Target, the ribosomal processing cysteine protease Prp from Lactobacillales: MIQVTVHKKNQRIVSFEMTGHANYSEHGSDIVCAGVSALAITTVNSIEKLAGYQPFVEVDEVEGGYLYMEVVEDLTKEQELTTQILLNSLLLGLEDIQSEYQDFLAVTVA

Starting antibody Fv: VH: QVQLQESGPGLVKPSETLSLTCTVSGYSAFSRAYFNWIRQPFGKGLEWMGYIDYDGDTNFNPSLKNRVTISRDTSKNQFSLKLSSVTAADTAVYYCARKLRYSFLRYWGQGTTVTVSS VL: DIQMTQSPSSLSASVGDRVTITCRASQDISKELNWYQQKPGKAPKLLIYYASVLQSGVPSRFSGSGSGTDYTFTISSLQPEDIATYFCQQFYSDRYTFGGGTKLEIK

The site is a face of Prp made mostly of strands, where aromatic Phe56 and Tyr68 lie among the acidic Glu17, Glu58, Asp60, Glu70 and Glu73. CDR-H3 covers this patch with help from CDR-H1, while CDR-L2 and its neighboring framework reach target Gln3, Thr5, Thr108 and Ala110. Binder residues carry H: or L: for the heavy or light chain, target residues have no prefix, and numbering is sequential along each chain. All structures and outcomes come from computed models and their comparison, not from measurement.

Trial 1 is the H:Leu100Tyr + L:Tyr49Pro variant. Predicted verdict: a greatly impaired binder relative to the start. H:Leu100 in CDR-H3 rests against target Phe56, Glu58 and Tyr68, and framework L:Tyr49 hydrogen-bonds to Thr5. The variant cannot be placed reliably. Tyrosine may crowd the leucine's niche, while proline removes a hydroxyl and restricts the backbone.

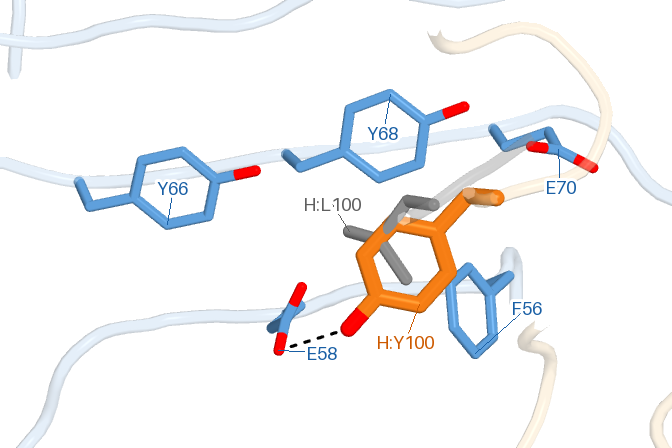
H:Leu100Tyr near target Phe56, Glu58 and Tyr68, with the old side chain gray, the new one orange and target residues blue. Throughout, dashed lines are the polar contacts of just the one model drawn; the text goes by what most predictions agree on, which may be fewer bonds.

In trial 2, the H:Tyr102Leu + L:Tyr49Arg variant is predicted to bind far less tightly than the best design so far. H:Tyr102 in CDR-H3 lies against target His7, Val14, Ser15, Tyr68 and Glu70. No dependable binding mode emerges for the variant. Leucine probably cannot cover the ring's broad footprint, though the partner of Thr5 changes too.

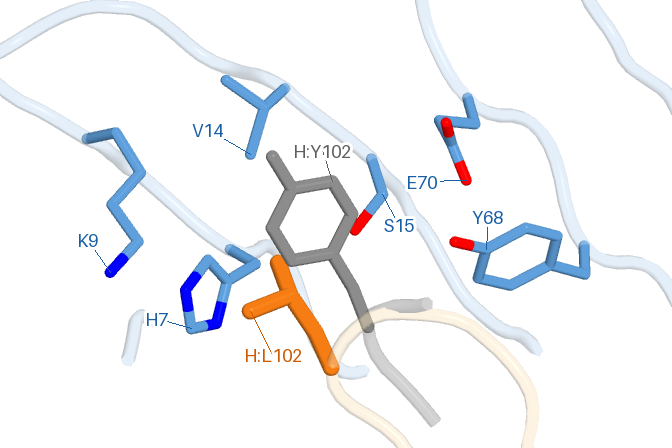
H:Tyr102Leu overlaid on the earlier pose, near target His7, Val14 and Tyr68.

In trial 3, H:Arg101Tyr + H:Ser103Gln seems to diminish predicted affinity sharply. In CDR-H3, H:Arg101 forms salt bridges with target Glu70 and Glu73, and H:Ser103 hydrogen-bonds to Glu17. The pair removes a charge and lengthens a small polar side chain. With the variant's position uncertain, neither can be singled out.

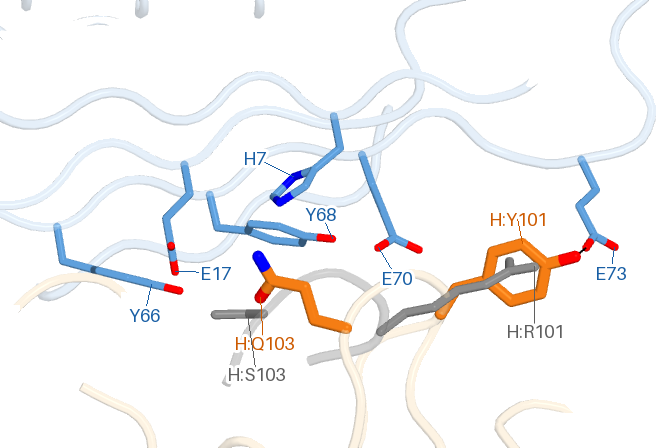
H:Arg101Tyr + H:Ser103Gln near target Glu17, Glu70 and Glu73.

Trial 4 is the H:Tyr102Leu + L:Leu54Glu variant. Predicted verdict: a much poorer binder. L:Leu54 in CDR-L2 bonds to target Gln3 through its backbone, which glutamate could in principle also do. The model finds no convincing fit, and the recurrence of H:Tyr102Leu with a different companion suggests that the ring matters.

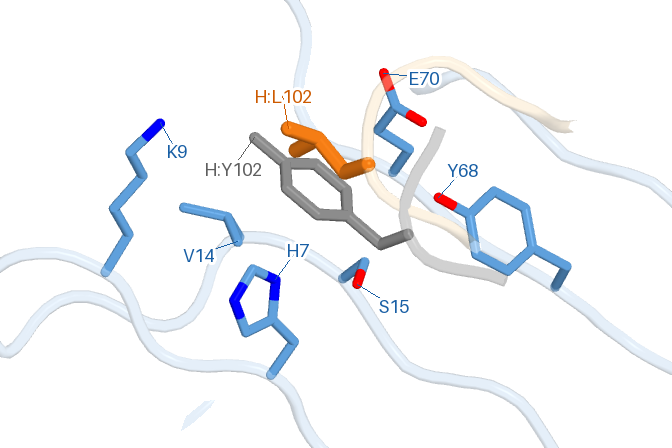
H:Tyr102Leu among target His7, Ser15, Tyr68 and Glu70.

In trial 5, the H:Ser103Asp + H:Arg106Asn variant is expected to bind much less tightly than the best design so far. Both original CDR-H3 residues engage target Glu17, serine by a hydrogen bond and arginine by a salt bridge. The variant has no settled placement, plausibly because Glu17 loses a positive partner and faces a negative one.

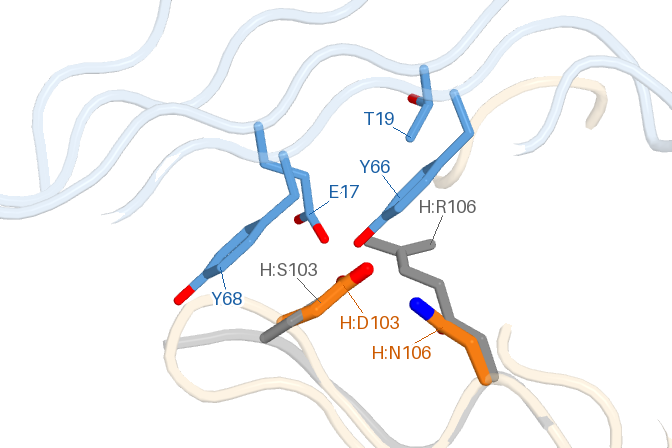
H:Ser103Asp + H:Arg106Asn overlaid on the earlier pose, near target Glu17 and Thr19.

In trial 6, H:Ser103Asn + L:Val53Asn appears to lower modelled affinity greatly. The serine bonds to target Glu17, and L:Val53 in CDR-L2 leans on Thr108. The new contacts cannot be read reliably. Asparagine may be too bulky at the first position or too polar at the second.

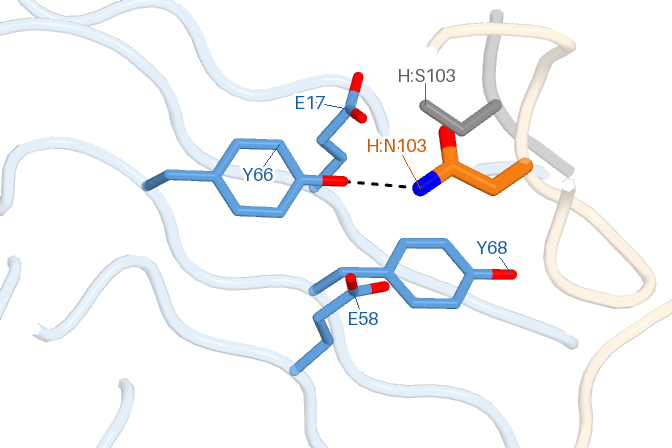
H:Ser103Asn near target Glu17, Tyr66 and Tyr68.

Trial 7 is the H:Phe35Leu + L:Glu32Tyr variant. Predicted verdict: an improved binder, and both replacements are carried forward. These positions, in CDR-H1 and CDR-L1, make no persistent target contact before or after, so direct contacts do not explain the gain. Less negative charge near an acidic target, or altered loop support, might contribute.

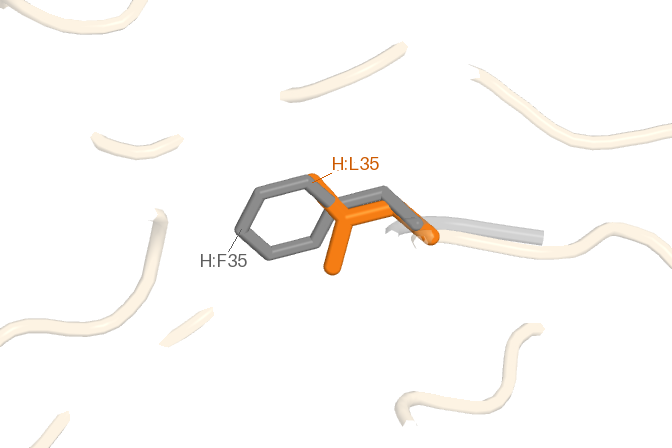
H:Phe35Leu, with no target residue close enough to draw.

In trial 8, the H:Arg32Leu + H:Arg101Glu variant is computed to bind far more weakly than the new best design so far. H:Arg32 in CDR-H1 forms a salt bridge with target Glu70, and H:Arg101 pairs with Glu70 and Glu73. No reliable complex forms in the model. Removing both arginines probably leaves this acidic corner without a countercharge.

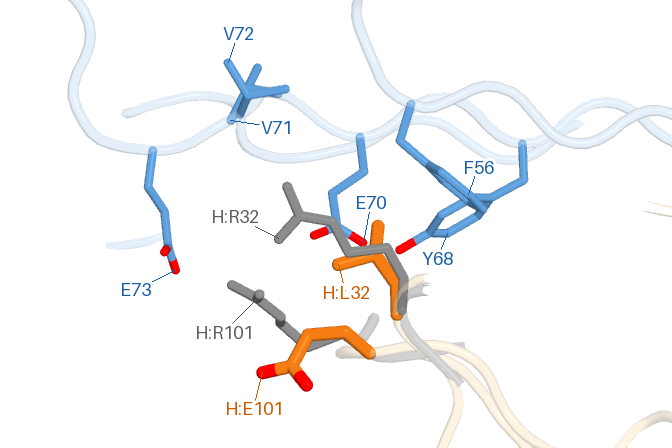
H:Arg32Leu + H:Arg101Glu overlaid on the earlier pose, near target Phe56, Glu70 and Glu73.

In trial 9, H:Tyr27Phe + H:Tyr102Asn seems to cut predicted affinity severely. In CDR-H1, either ring only grazes target Glu58. H:Asn102 keeps the backbone bond to Tyr68 and adds a hydrogen bond to Ser15, but gives up Val14, Glu70 and the backbone bond to His7. L:Val53 also leaves Thr108. The new polar bond apparently cannot replace broad aromatic packing.

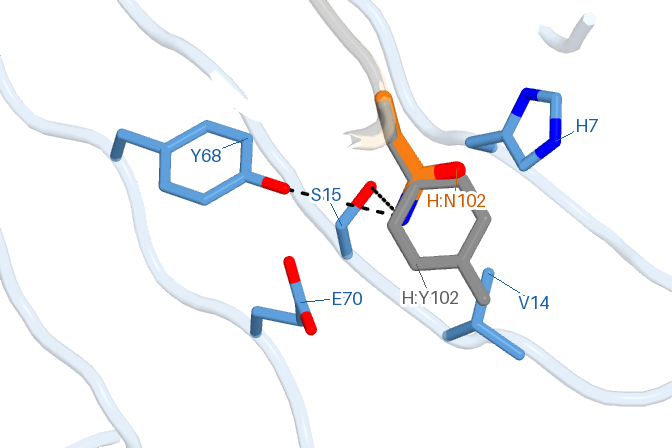
H:Tyr102Asn near target His7, Val14, Ser15 and Tyr68.

Trial 10 is the L:Tyr49Phe + L:Tyr50Ala variant. Predicted verdict: a severely impaired binder. In the best design so far, L:Tyr49 hydrogen-bonds to target Thr5, while L:Tyr50 in CDR-L2 bonds to His7 and lies against His7 and Ala110. Losing both hydroxyls and a ring may be why the variant finds no clear position.

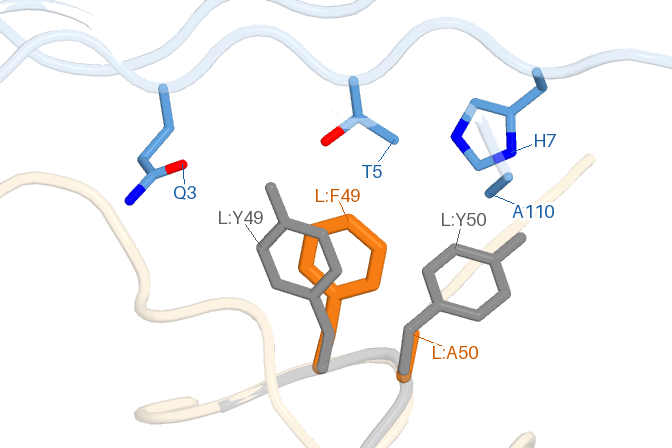
L:Tyr49Phe + L:Tyr50Ala overlaid on the earlier pose, near target Thr5, His7 and Ala110.

In trial 11, the H:Arg32Met + L:Gln55Met variant is predicted to hold the target much less tightly than the best design so far. L:Gln55 in CDR-L2 merely brushes target Thr19, whereas H:Arg32 contacts Phe56 and pairs with Glu70. The variant's placement is uncertain. Methionine offers length without charge, making the lost salt bridge the likelier cause.

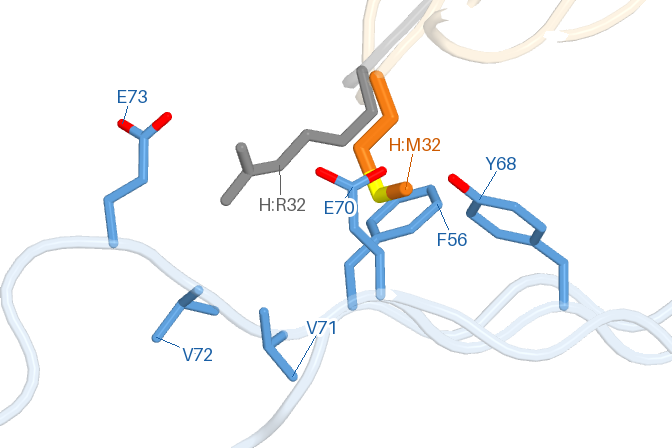
H:Arg32Met overlaid on the earlier pose, near target Phe56 and Glu70.

In trial 12, H:Arg98Tyr + L:Leu54Asn appears to diminish computed affinity greatly. H:Arg98 in CDR-H3 forms a salt bridge with target Glu58, which neutral tyrosine cannot reproduce. Since L:Leu54 reaches Gln3 through its backbone, suspicion falls more on the arginine's loss, though there is no trustworthy pose to check.

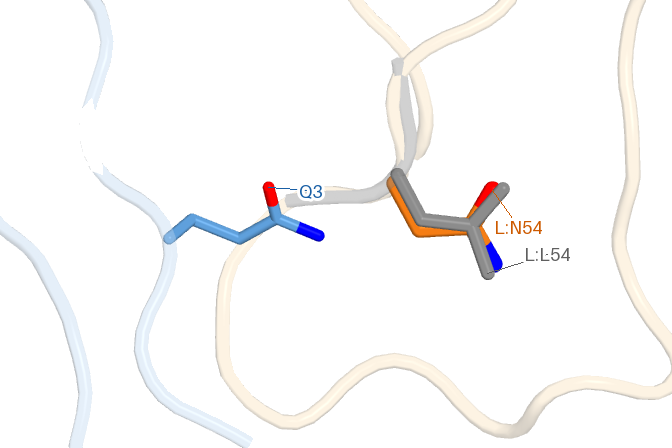
L:Leu54Asn overlaid on the earlier pose, beside target Gln3.

Trial 13 is the H:Leu100Tyr + L:Tyr50Met variant. Predicted verdict: a far weaker binder. H:Tyr100 retains the leucine's neighbors and adds a hydrogen bond to target Glu58, and H:Ser103 gains contact with Tyr68. However, L:Met50 keeps Ala110 but loses His7, while Glu70 loses its packing with H:Arg32 and H:Arg101 and its salt bridge to the latter. The losses seem to outweigh the local gains.

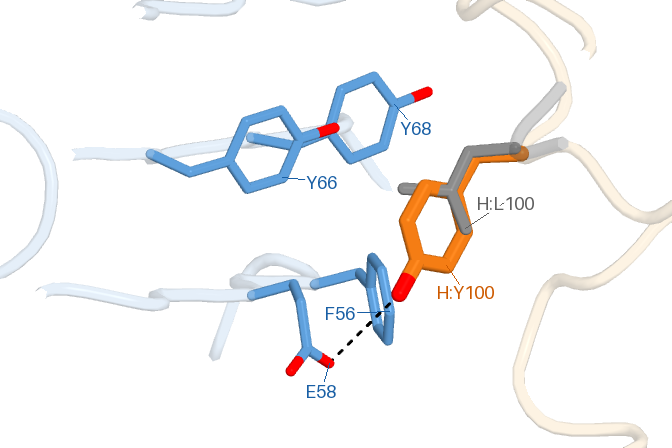
H:Leu100Tyr among target Phe56, Glu58, Tyr66 and Tyr68.

In trial 14, the L:Tyr50Arg + L:Leu54Ile variant is expected to bind far less tightly than the best design so far. The original residues engage target His7, Ala110 and Gln3, and the variant gives no dependable arrangement. Flexible arginine may be a poor substitute for a flat ring against His7, although isoleucine's branching could also disturb the loop.

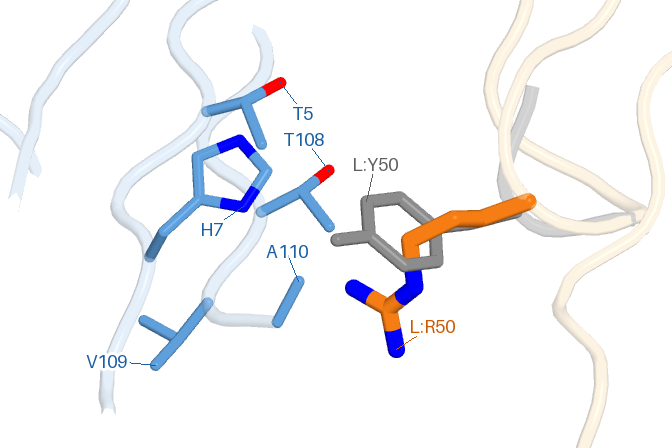
L:Tyr50Arg overlaid on the earlier pose, near target His7, Thr108 and Ala110.

In trial 15, H:Ser31Tyr + H:Leu100Val seems to reduce predicted affinity steeply. H:Ser31 in CDR-H1 touches target Phe56, but the tyrosine finds no lasting contact. The shorter H:Val100 keeps Phe56 and Tyr68 but no longer reaches Glu58. The binder shifts and H:Arg32 loses its packing against Glu70, suggesting a size mismatch at one or both positions.

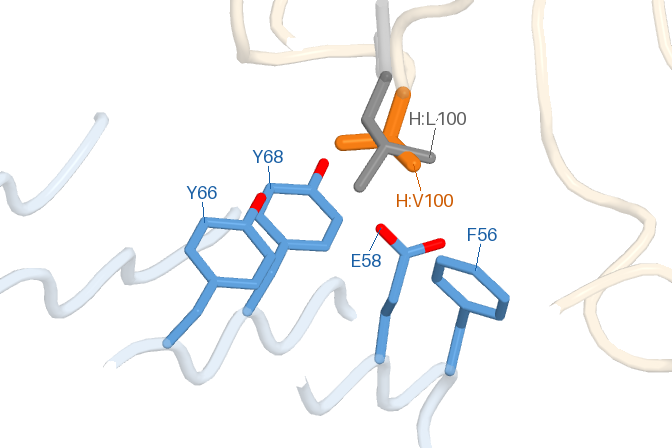
H:Leu100Val near target Phe56, Glu58 and Tyr68.

Trial 16 is the H:Arg101Glu + H:Phe104Pro variant. Predicted verdict: an improved binder, and both replacements are kept. H:Glu101 gives up the salt bridges to target Glu70 and Glu73 and only skims Tyr68 and Glu70. Proline, like the phenylalanine, hardly meets Glu17. Elsewhere, H:Tyr27 gains contact with Val59 and Asp60, and L:Tyr32 bonds to His7, while the H:Tyr107 bond to Asp60, the L:Leu54 bond to Gln3 and H:Arg32 packing against Glu70 disappear. Proline may favorably stiffen CDR-H3, but its effect is not isolated. H:Arg101 is dispensable here, which points toward H:Arg32 in trial 8.

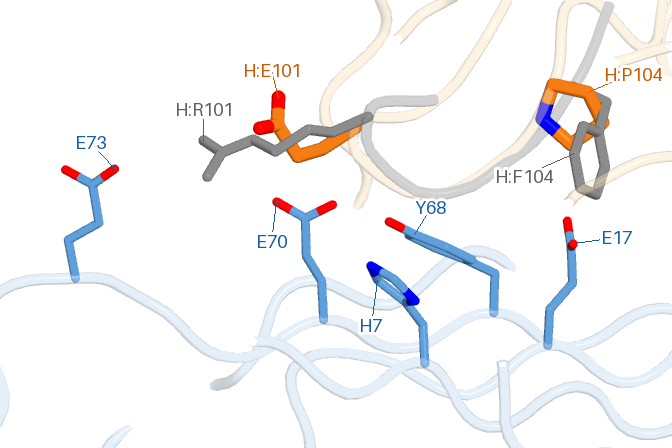
H:Arg101Glu + H:Phe104Pro near target Glu17, Tyr68, Glu70 and Glu73.

In trial 17, the L:Gln55Glu + L:Phe91Tyr variant is predicted to bind more tightly than the best design so far, and takes its place. Neither position, in CDR-L2 and CDR-L3, steadily touches the target before or after, so the effect is presumably indirect. H:Ser28 gains a hydrogen bond to the backbone of target Val59 and H:Glu101 settles against Glu70, while H:Tyr27 releases Glu58, Val59 and Asp60.

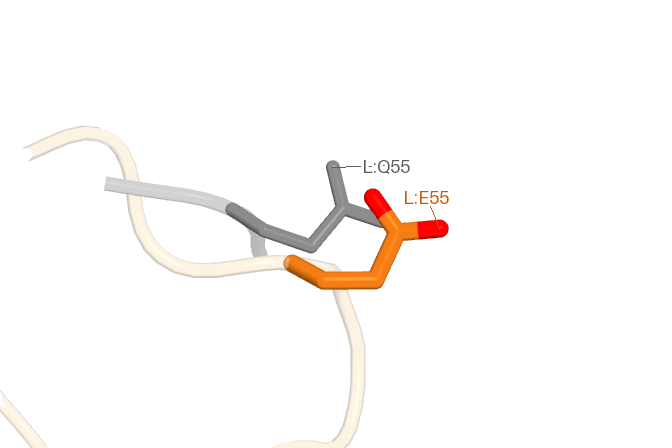
L:Gln55Glu, with no target residue near enough to show.

In trial 18, H:Arg98Trp + H:Ser103Gly seems to diminish modelled affinity drastically. H:Arg98 still pairs with target Glu58, while H:Ser103 now only brushes Glu17, Tyr66 and Tyr68. The variant cannot be positioned with confidence. Tryptophan trades the charge for bulk, and glycine may loosen the loop.

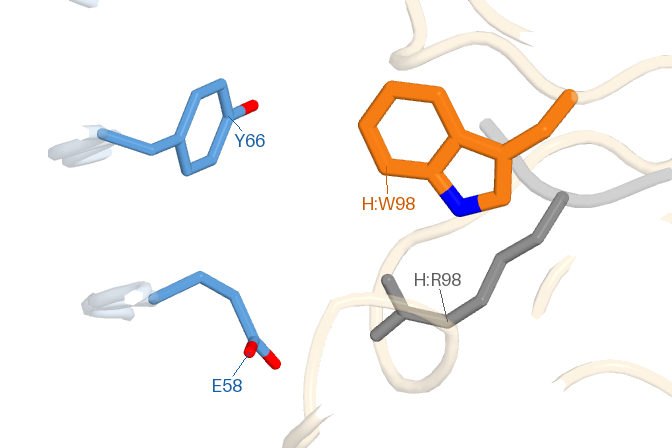
H:Arg98Trp near target Glu58 and Tyr66.

The best design overall comes from trial 17: VH: QVQLQESGPGLVKPSETLSLTCTVSGYSAFSRAYLNWIRQPFGKGLEWMGYIDYDGDTNFNPSLKNRVTISRDTSKNQFSLKLSSVTAADTAVYYCARKLEYSPLRYWGQGTTVTVSS VL: DIQMTQSPSSLSASVGDRVTITCRASQDISKYLNWYQQKPGKAPKLLIYYASVLESGVPSRFSGSGSGTDYTFTISSLQPEDIATYFCQQYYSDRYTFGGGTKLEIK

It carries H:Phe35Leu + H:Arg101Glu + H:Phe104Pro + L:Glu32Tyr + L:Gln55Glu + L:Phe91Tyr. Its interface is confidently modelled, and it is predicted to bind far better than the start.

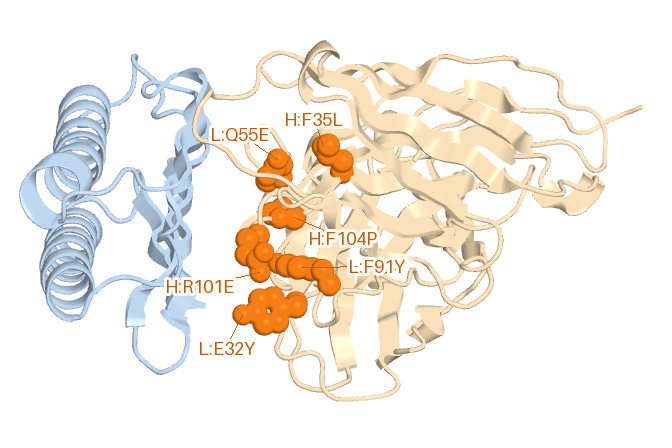
The final complex, with the target pale blue, the binder pale orange and side chains that differ from the start as orange spheres.

The predictions favor positive side chains facing the target's acids: H:Arg32 at Glu70 and Glu73, H:Arg98 at Glu58 and H:Arg106 at Glu17. Charge matching is not absolute, since H:Glu101 is tolerated beside Glu70. They also favor a medium aliphatic residue at H:Leu100 against Glu58 and Tyr68, a broad aromatic at H:Tyr102 across His7, Lys9, Val14 and Ser15, and a small polar residue at H:Ser103. In the final model, CDR-H1 adds backbone hydrogen bonds along Val57 to Val59, while aromatic L:Tyr50 and compact, nonpolar L:Val53 cover the region around Thr108.

The predictions argue against removing those arginines, resizing H:Leu100 or H:Ser103, or replacing H:Tyr102, L:Tyr49 or L:Tyr50. Because all replacements come in pairs, each preference remains an inference. The predicted gains come from keeping this core and varying its surroundings, mostly at positions with little or no direct target contact.